Target, a YiiD C-terminal domain-containing protein from Xanthomonadales: MLRSMPPVTAMALRVEGLEADCLRLSAPLSANLNDKGCAFGGSLSGLMTLACWSLCVVELDLRGQRPDVYVQDSSVRYLAPLFDDLVAEATLMDDTDWDAMAAALATRGRARARLQAVIRLPDGRPAATLEGRFVAIAANAARPDTA

Starting antibody Fv, numbered sequentially along each chain: VH: QVQLQQSGPGLVKPSGTLSLTCAVSGASISDWGYYSWVRQSPGRGLEWIGGILMVEITIYSPSLKSRVTMSVDQPKNQFSLHLTSVTAADTAVYYCARKDKYVPYWGQGTLVTVSS VL: DIQLTQSPSSLSVSVGDRVTITCRASQAISNNFAWYQQKPGKAPKLLLYAVSNLQSGVPSRFSGSGSGTDFTLTISSLQPEDFATYYCQHNLRLWFFGGGTKVEIK

The predicted pose of the binder on its target:
């Protein structure tokens, strides 16, 4: 799924894992430089978006749901330049849990969730943050990769 | 009729690395599914080690995560377990498993003994 | 971490008896829940998935129920081939197993 998207390949994205409800994705700075020698803003927002998207797909699949997942909207804050590898951490933002999202998807054919992500400086302070609304839509007859 | 066929050595020296492979037939490992490793010993019963989703997303048991890696070989339709720094406590029957939504499928099991 | 506590740890019963095995989760869990039968020297055999769905080839005398923290496996009339150890499992993100219930001939 991730490897079918050409921008993912260009970022040299790696999956670090899923732990304690947090999905971690990384990308090397060397593939994601801006004209100032620090992390490209598009890569920061892209990696955070992909981490949130991937978390939705995984958590819904674990609960027997295989929807199409889309970003509805997002807000990104760029807080400091990053001169190191990009590591995005994504979590569910709202009181709504994944079981409730899966149930809504099963009964109404769509569900929404708010997710958040952060990319940190080496000292642990945020370099960039994302908050976004994601929508899951029940697949009709075919998987999305063929569209 | 998904089938899981395990392979790998049954004897590992202490401080060495335990390595097992699970070959999948009847399903593509690059499709949907949760691919896991479980072990069973007389003293601890059944213990989940970790698993892989979406080919790349790894989840490891907290008690083992410092010693475990898992990977997928898409061309061979296989997934693998590596457990480092083994001791006698890691002697167990190791099972691979695939869960498709709610339904788990298990491999045949491999006894791995950690002994000099 | 979720703990699954099976009760009883063992029981001694006769052919024809109704057997009930309980599995209690340390916190509420989803219906990603299965029961297994295991005989000595063999791999675990799936009996039920998603709490109450009978696996193909498993006799209808086996049934499962429960939700939240309390789950049960019932054997309506025990047969000679049912003497085994039974395990519960929660299989969502992390997988957790009960300690087992050994069902023995009286």
């Amino acid at each position: 799924m991730l490897r079918s998207m050409p921008p993912v390949t260009a970022m040299a994205l790696r999956v670090e894992g899923l732990e304690a409800d947090c999905l971690r994705l990384s990308a090397p700075l060397s593939a994601n430089l801006n004209d100032k020698g620090c992390a490209f803003g598009g890569s920061l927002s892209g990696l955070m978006t992909l981490a949130c998207w991937s978390l939705c797909v995984v958590e819904l699949d674990l609960r027997g749901q295989r929807p199409d997942v889309y970003v509805q909207d997002s807000s990104v804050r760029y807080l400091a330049p990053l001169f190191d590898d990009l590591v995005a951490e994504a979590t569910l933002m709202d009181d709504t849990d994944w079981d409730a999202m899966a149930a809504a998807l099963a009964t109404r054919g769509r569900a929404r969730a708010r997710l958040q992500a952060v990319i940190r400086l080496p000292d642990g302070r945020p370099a960039a943050t994302l908050e976004g609304r994601f929508v899951a839509i029940a697949a009709n007859a075919a998987r999305p990769d063929t569209a | 009729q998904v089938q899981l066929q395990q392979s790998g050595p049954g004897l590992v020296k202490p401080s060495g690395t335990l390595s097992l492979t699970c070959a999948v037939s009847g399903a593509s490992i690059s499709d949907w599914g949760y691919y896991s490793w479980v072990r069973q010993s007389p003293g601890r019963g059944l213990e989940w080690i970790g698993g892989i989703l979406m080919v790349e997303i790894t989840i490891y048991s907290p008690s083992l995560k410092s010693r475990v890696t898992m990977s997928v070989d898409q061309p061979k339709n296989q997934f693998s377990l590596h457990l480092t720094s083994v001791t006698a406590a890691d002697t167990a029957v190791y099972y691979c498993a695939r869960k498709d939504k709610y339904v788990p499928y298990w491999g045949q099991g491999t006894l791995v003994t950690v002994s000099s | 971490d979720i703990q699954l506590t099976q009760s009883p740890s063992s029981l001694s019963v006769s052919v024809g008896d109704r057997v009930t095995i309980t599995c209690r989760a340390s916190q509420a869990i989803s219906n990603n829940f299965a029961w297994y039968q295991q005989k000595p020297g063999k791999a675990p055999k799936l009996l039920l998935y998603a709490v109450s769905n009978l696996q193909s080839g498993v006799p209808s005398r086996f049934s499962g129920s429960g939700s939240g923290t309390d789950f049960t496996l019932t054997i309506s009339s025990l047969q000679p081939e049912d003497f085994a150890t039974y395990y519960c499992q929660h299989n969502l993100r992390l997988w957790f197993f009960g300690g087992g219930t050994k069902v023995e001939i009286k």

All structures here were modeled, and every verdict on binding is a prediction drawn from those models rather than a measurement.

The first mutant, VH M54F in CDR-H2, scored about level with the starting design, which remained the baseline. The methionine had rested against target M1 and the helical residues V57 and V58. Phenylalanine kept the valines and let go of M1. Either hydrophobic side chain seemed able to cover this greasy patch, with no evident gain from a ring.

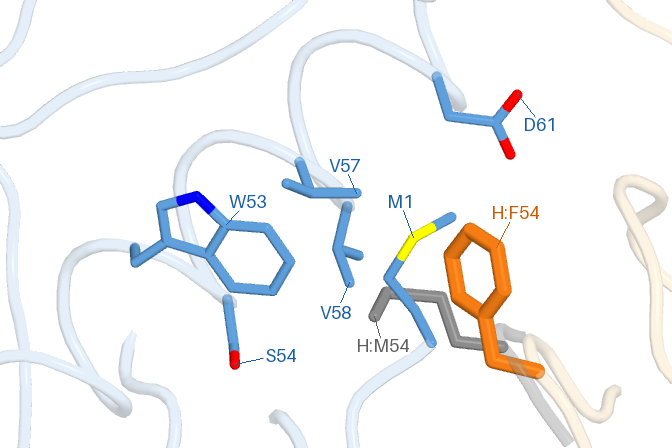
VH M54F near target M1, V57, V58 and D61, with the old side chain in gray, the new one in orange and target residues in blue. Dashes in these pictures mark polar contacts in a single prediction; the description keeps to bonds found in a majority of the models.

Combining VH W32P, VH K101G and VL R93K also left the prediction essentially unchanged, and the edits were dropped. In CDR-H1, the tryptophan had spanned target M1, V57, D61 and R66, whereas proline reached only R66. Glycine in CDR-H3 gave up most of the lysine's contact with target G64 and R66, along with a positive charge close to R66. The CDR-L3 lysine preserved the salt bridges to target D21 and E59 but lost L18. Elsewhere, VH L53 gained packing, while hydrogen bonds from VH Y102 and VL N32 to the target backbone disappeared. Gains and losses may have canceled.

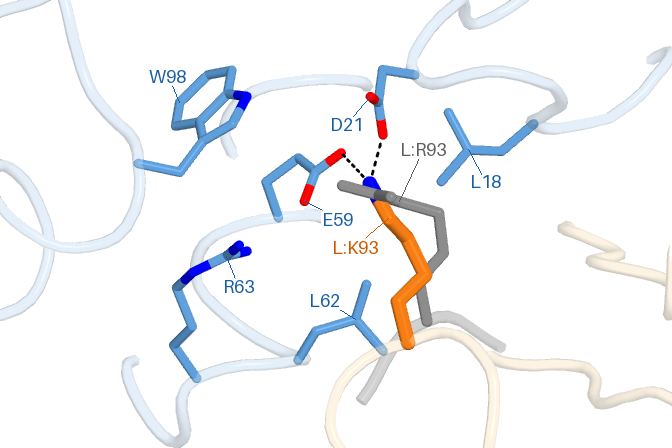
VL R93K beside target L18, D21, E59, L62 and R63.

VL R93H on its own was favored by the calculation and became the baseline. Arginine had formed salt bridges with target D21 and E59, but it also brought its charge close to target R63. Histidine hydrogen-bonded to the same acids and lay against target E59 and L62. A compact, largely neutral ring probably suited this mixed-charge site because it could satisfy the carboxylates without repelling R63.

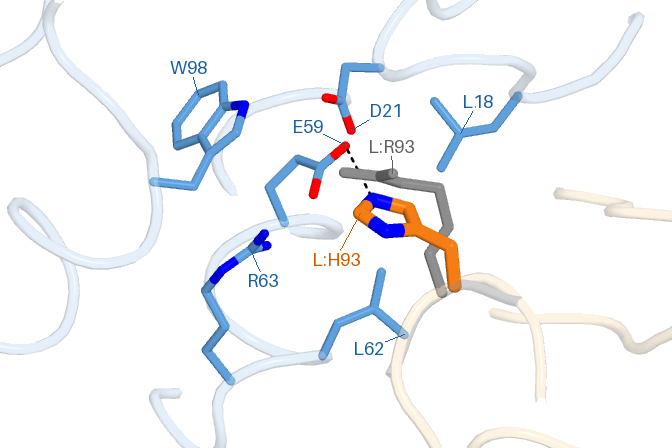
VL R93H among target L18, D21, E59, L62 and R63.

The mutant carrying VH T58S, VH K101D and VL H93M fell far below the baseline and was discarded. It could not be placed on the target with confidence, so its contacts were unknown. In the baseline, VH T58 had only grazed target G17 and L18, and VH K101 had leaned on G64 and R66. Methionine could not have reproduced the histidine's hydrogen bonds to target D21 and E59, a plausible cost, although the blame could not be divided among the edits.

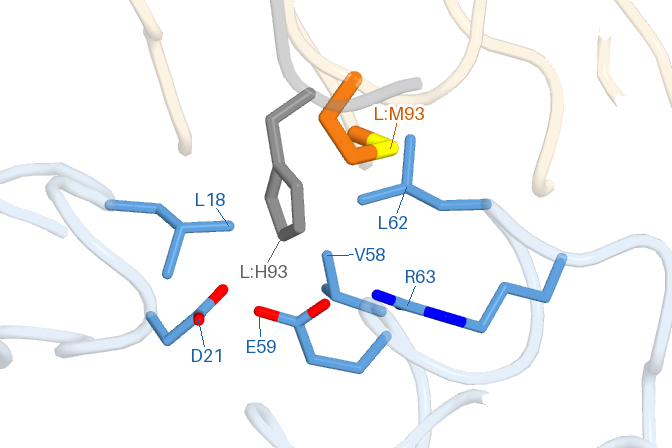
VL H93M, laid onto the earlier design's pose, with target D21, E59, L62 and R63.

Pairing VH W32P with VL S30N scored above the baseline, and both edits were carried forward. Proline again reduced the tryptophan's broad footprint to target R66 alone, and VH M54 lost touch with V57. In CDR-L1, serine had scarcely reached the helical target residue D99, while the longer asparagine sat against it and formed a hydrogen bond. That new polar contact was a likely contributor, and proline may have stiffened CDR-H1, but neither edit was tested alone. The large aromatic side chain was evidently dispensable.

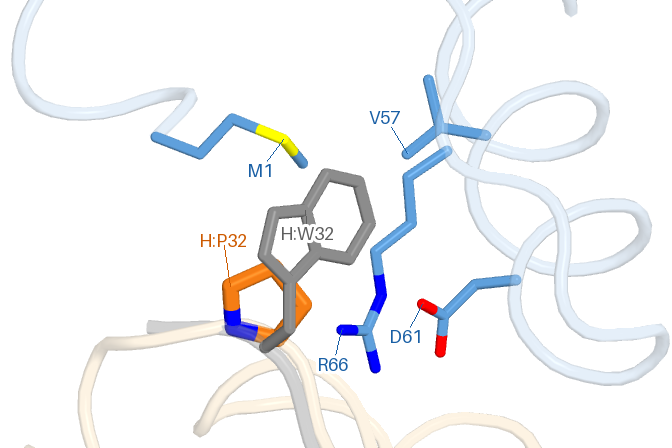
VH W32P facing target M1, V57, D61 and R66.

VH Y34I, VH M54K and VH K101W together were strongly disfavored, and none was kept. Isoleucine still met target L62, as the CDR-H1 tyrosine had. VH K54 added target M1 and V57 to the methionine's contact with D61, but placed a positive charge near R66. VH W101 lay against target R63 and G64 instead of G64 and R66. Meanwhile, VH K99 and VH Y102 lost their hydrogen bonds to the backbone of target L62 and R63. The bulky tryptophan may have unseated CDR-H3, and the new lysine may have added repulsion.

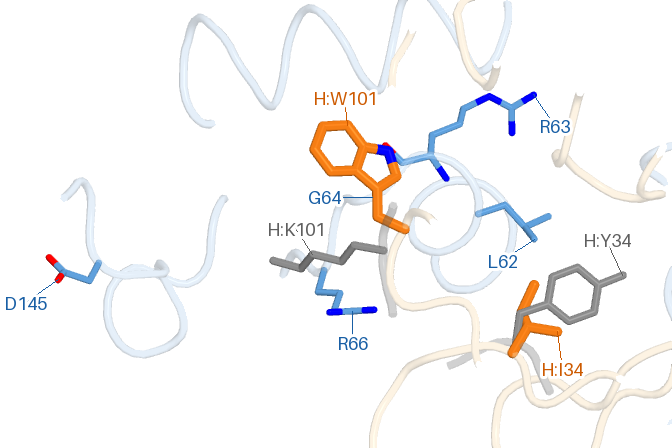
VH K101W and VH Y34I around target L62, R63, G64 and R66.

The calculation put VH D100W, VH Y102M and VL L92Y far below the baseline, which stayed in place. No reliable pose emerged, leaving only the old contacts as a guide. VH D100 had formed a salt bridge with target R66, VH Y102 had bonded to the backbone of R63 while covering R63 and G64, and VL L92 had nestled against L62 and R63. Tryptophan removed the acid, methionine removed the hydroxyl-bearing ring, and tyrosine demanded more room than leucine. Any of these could have disturbed the grip on the end of the target helix.

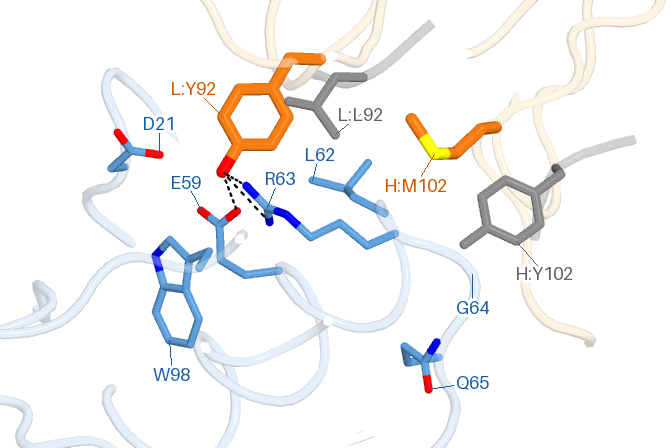
VL L92Y and VH Y102M near target L62, R63, G64 and Q65.

A mutant with VH P32A, VH I57V and VL N30T scored well below the baseline, a large drop, and was set aside. Alanine still touched target R66, and the CDR-H2 valine still reached V15 and V58. Threonine, however, lost the asparagine's hydrogen bond and nearly all contact with target D99. The bonds from VH K99 and VH Y102 to the target backbone vanished too, as did the contact of VH K101 with R66. New packing by VH M54 and VH I59 apparently did not compensate. The lost hydrogen bonds offered a possible explanation, though no single edit could be blamed.

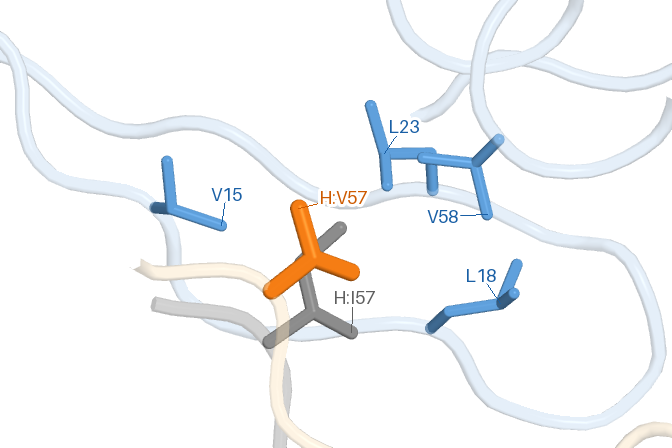
VH I57V against target V15, L18, L23 and V58.

VH K101L, VH P104V and VL N32V were jointly favored, giving a new baseline. Leucine lay along the target loop at G64, Q65 and R66, adding Q65 and removing the lysine's charge from beside R66. In CDR-L1, valine settled against target R63, which the asparagine had only brushed, and VH I57 picked up target L18. VH position 104 made no lasting contact as either proline or valine, so any effect there was presumably indirect. Closer nonpolar packing around the helix end was a reasonable explanation for the group's gain.

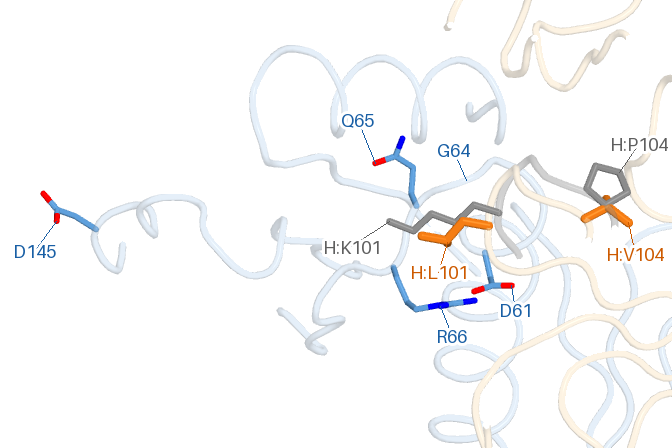
VH K101L and VH P104V, shown with target D61, G64, Q65 and R66.

With VH Y102G, VL V32F and VL H93R, the predicted binding became far weaker, and the baseline was retained. Glycine gave up the tyrosine's packing and its hydrogen bond to the backbone of target R63. Phenylalanine touched R63, as valine had. Arginine restored the salt bridges to target D21 and E59, together with the like charge near R63. The pose shifted, and despite some new CDR-H2 packing, VH D100 lost its salt bridge to target R66 and VH K99 its bond to L62. Arginine had already scored below histidine in a direct comparison, and removing the tyrosine may have compounded that by loosening CDR-H3.

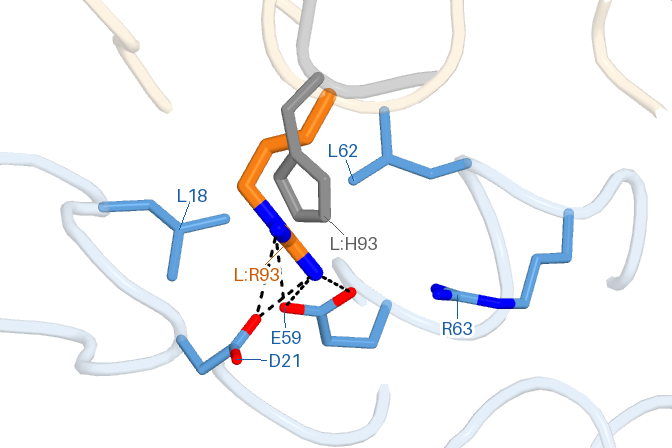
VL H93R with target L18, D21, E59, L62 and R63.

VH G33A made no appreciable difference to the calculation and was not adopted. The CDR-H1 glycine had been at the fringe of target R66, and alanine found no steady partner. VH P32 gained a backbone hydrogen bond to R66, while VL H93 lost its bond to target D21. The added methyl group seemed to be tolerated without contributing.

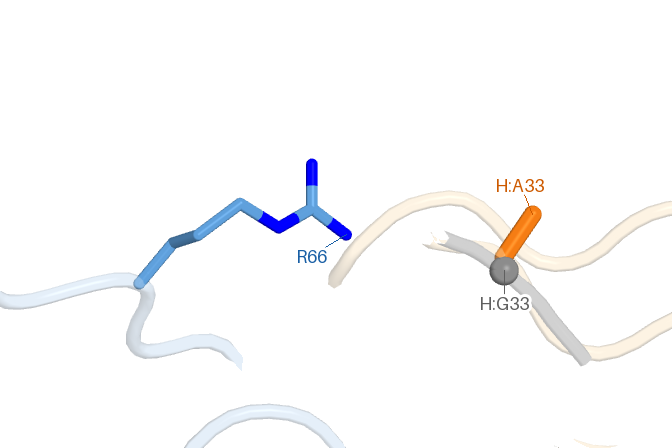
VH G33A near target R66.

VH L53I likewise scored on a par with the baseline and was left out. Leucine in CDR-H2 had touched target V58 and L62, whereas isoleucine retained only L62. The bond between VL H93 and target D21 was again absent. These small losses carried no clear penalty, suggesting that either aliphatic shape could serve beside L62.

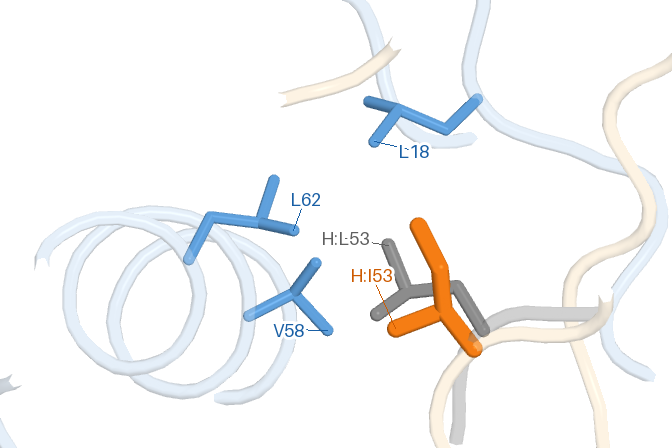
VH L53I beside target L18, V58 and L62.

The calculation neither favored nor disfavored VH L101R, so leucine stayed. Arginine kept contact with target G64 and R66, lost Q65, and formed a hydrogen bond to the G64 backbone. Once more, VH P32 bonded to target R66 and VL H93 released D21. The new bonds may have offset the losses. This tie also cautioned against crediting the earlier gain with VH K101L simply to the removal of a positive charge.

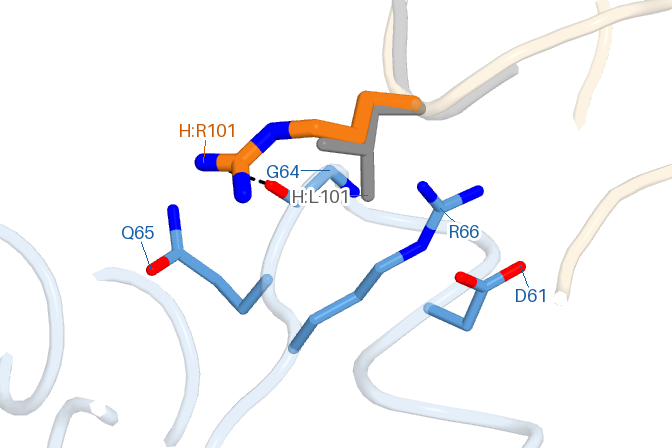
VH L101R along target D61, G64, Q65 and R66.

VH L101G with VL H93K scored below the baseline and was not kept. Glycine left the target's G64 to R66 loop mostly uncovered. Lysine replaced the histidine's hydrogen bonds to target D21 and E59 with salt bridges, but no longer packed against E59. VH I57 lost target V58, although VH P32 gained its backbone bond to R66. Glycine and lysine at these positions had earlier been part of a neutral mutant, when they replaced lysine and arginine. The drop here probably reflected the better-fitting residues they displaced.

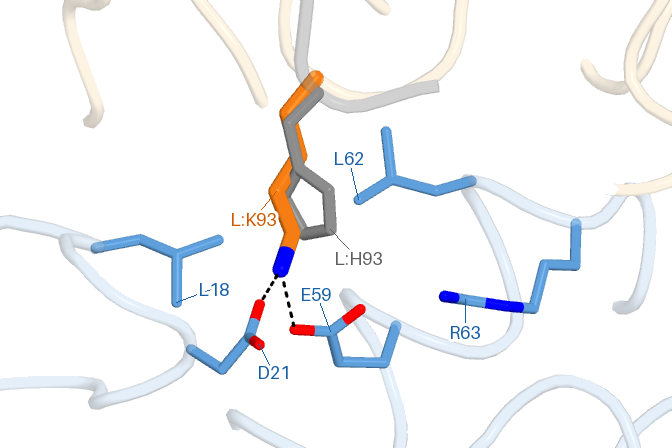
VL H93K next to target L18, D21, E59, L62 and R63.

The best design carried VH W32P, VH K101L, VH P104V, VL S30N, VL N32V and VL R93H. It scored far above the starting design, with a confidently predicted interface.

Final design: VH: QVQLQQSGPGLVKPSGTLSLTCAVSGASISDPGYYSWVRQSPGRGLEWIGGILMVEITIYSPSLKSRVTMSVDQPKNQFSLHLTSVTAADTAVYYCARKDLYVVYWGQGTLVTVSS VL: DIQLTQSPSSLSVSVGDRVTITCRASQAINNVFAWYQQKPGKAPKLLLYAVSNLQSGVPSRFSGSGSGTDFTLTISSLQPEDFATYYCQHNLHLWFFGGGTKVEIK

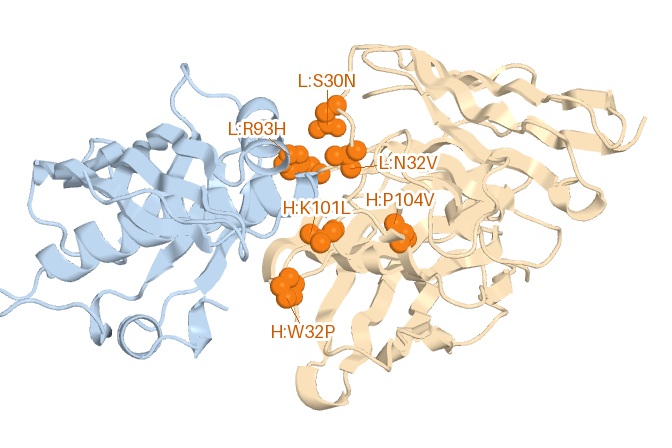
The whole final complex, with the target in pale blue, the binder in pale orange and the side chains that differ from the start as orange spheres.

Overall, the predictions favored a binder that wrapped the target's helix end at L62 and R63 and the adjoining loop through R66. VH Y34, VH L53, VL V32 and VL L92 supplied hydrophobic cover for L62 and R63, while VH K99 and VH Y102 hydrogen-bonded to their backbone. A long side chain, leucine or arginine, suited VH 101, and a small proline sufficed at VH 32. Aliphatic VH I57 covered target V15, L18 and V58. Around this core, the favored designs had acids at VH 56 and VH 100 facing target R3 and R66, and asparagine at VL 30 reaching D99. The clearest single preference was for histidine over arginine at VL 93, opposite target D21 and E59.

The predictions argued against a full positive charge at VL 93, close to target R63. More tentatively, since the evidence came from combined edits, they disfavored replacing VH D100 or VH Y102, shortening VL N30, and adding bulky aromatics around the helix end. Every heavily disfavored mutant with an interpretable pose had lost the hydrogen bonds to the backbone of target L62 and R63, making these the contacts to watch most closely.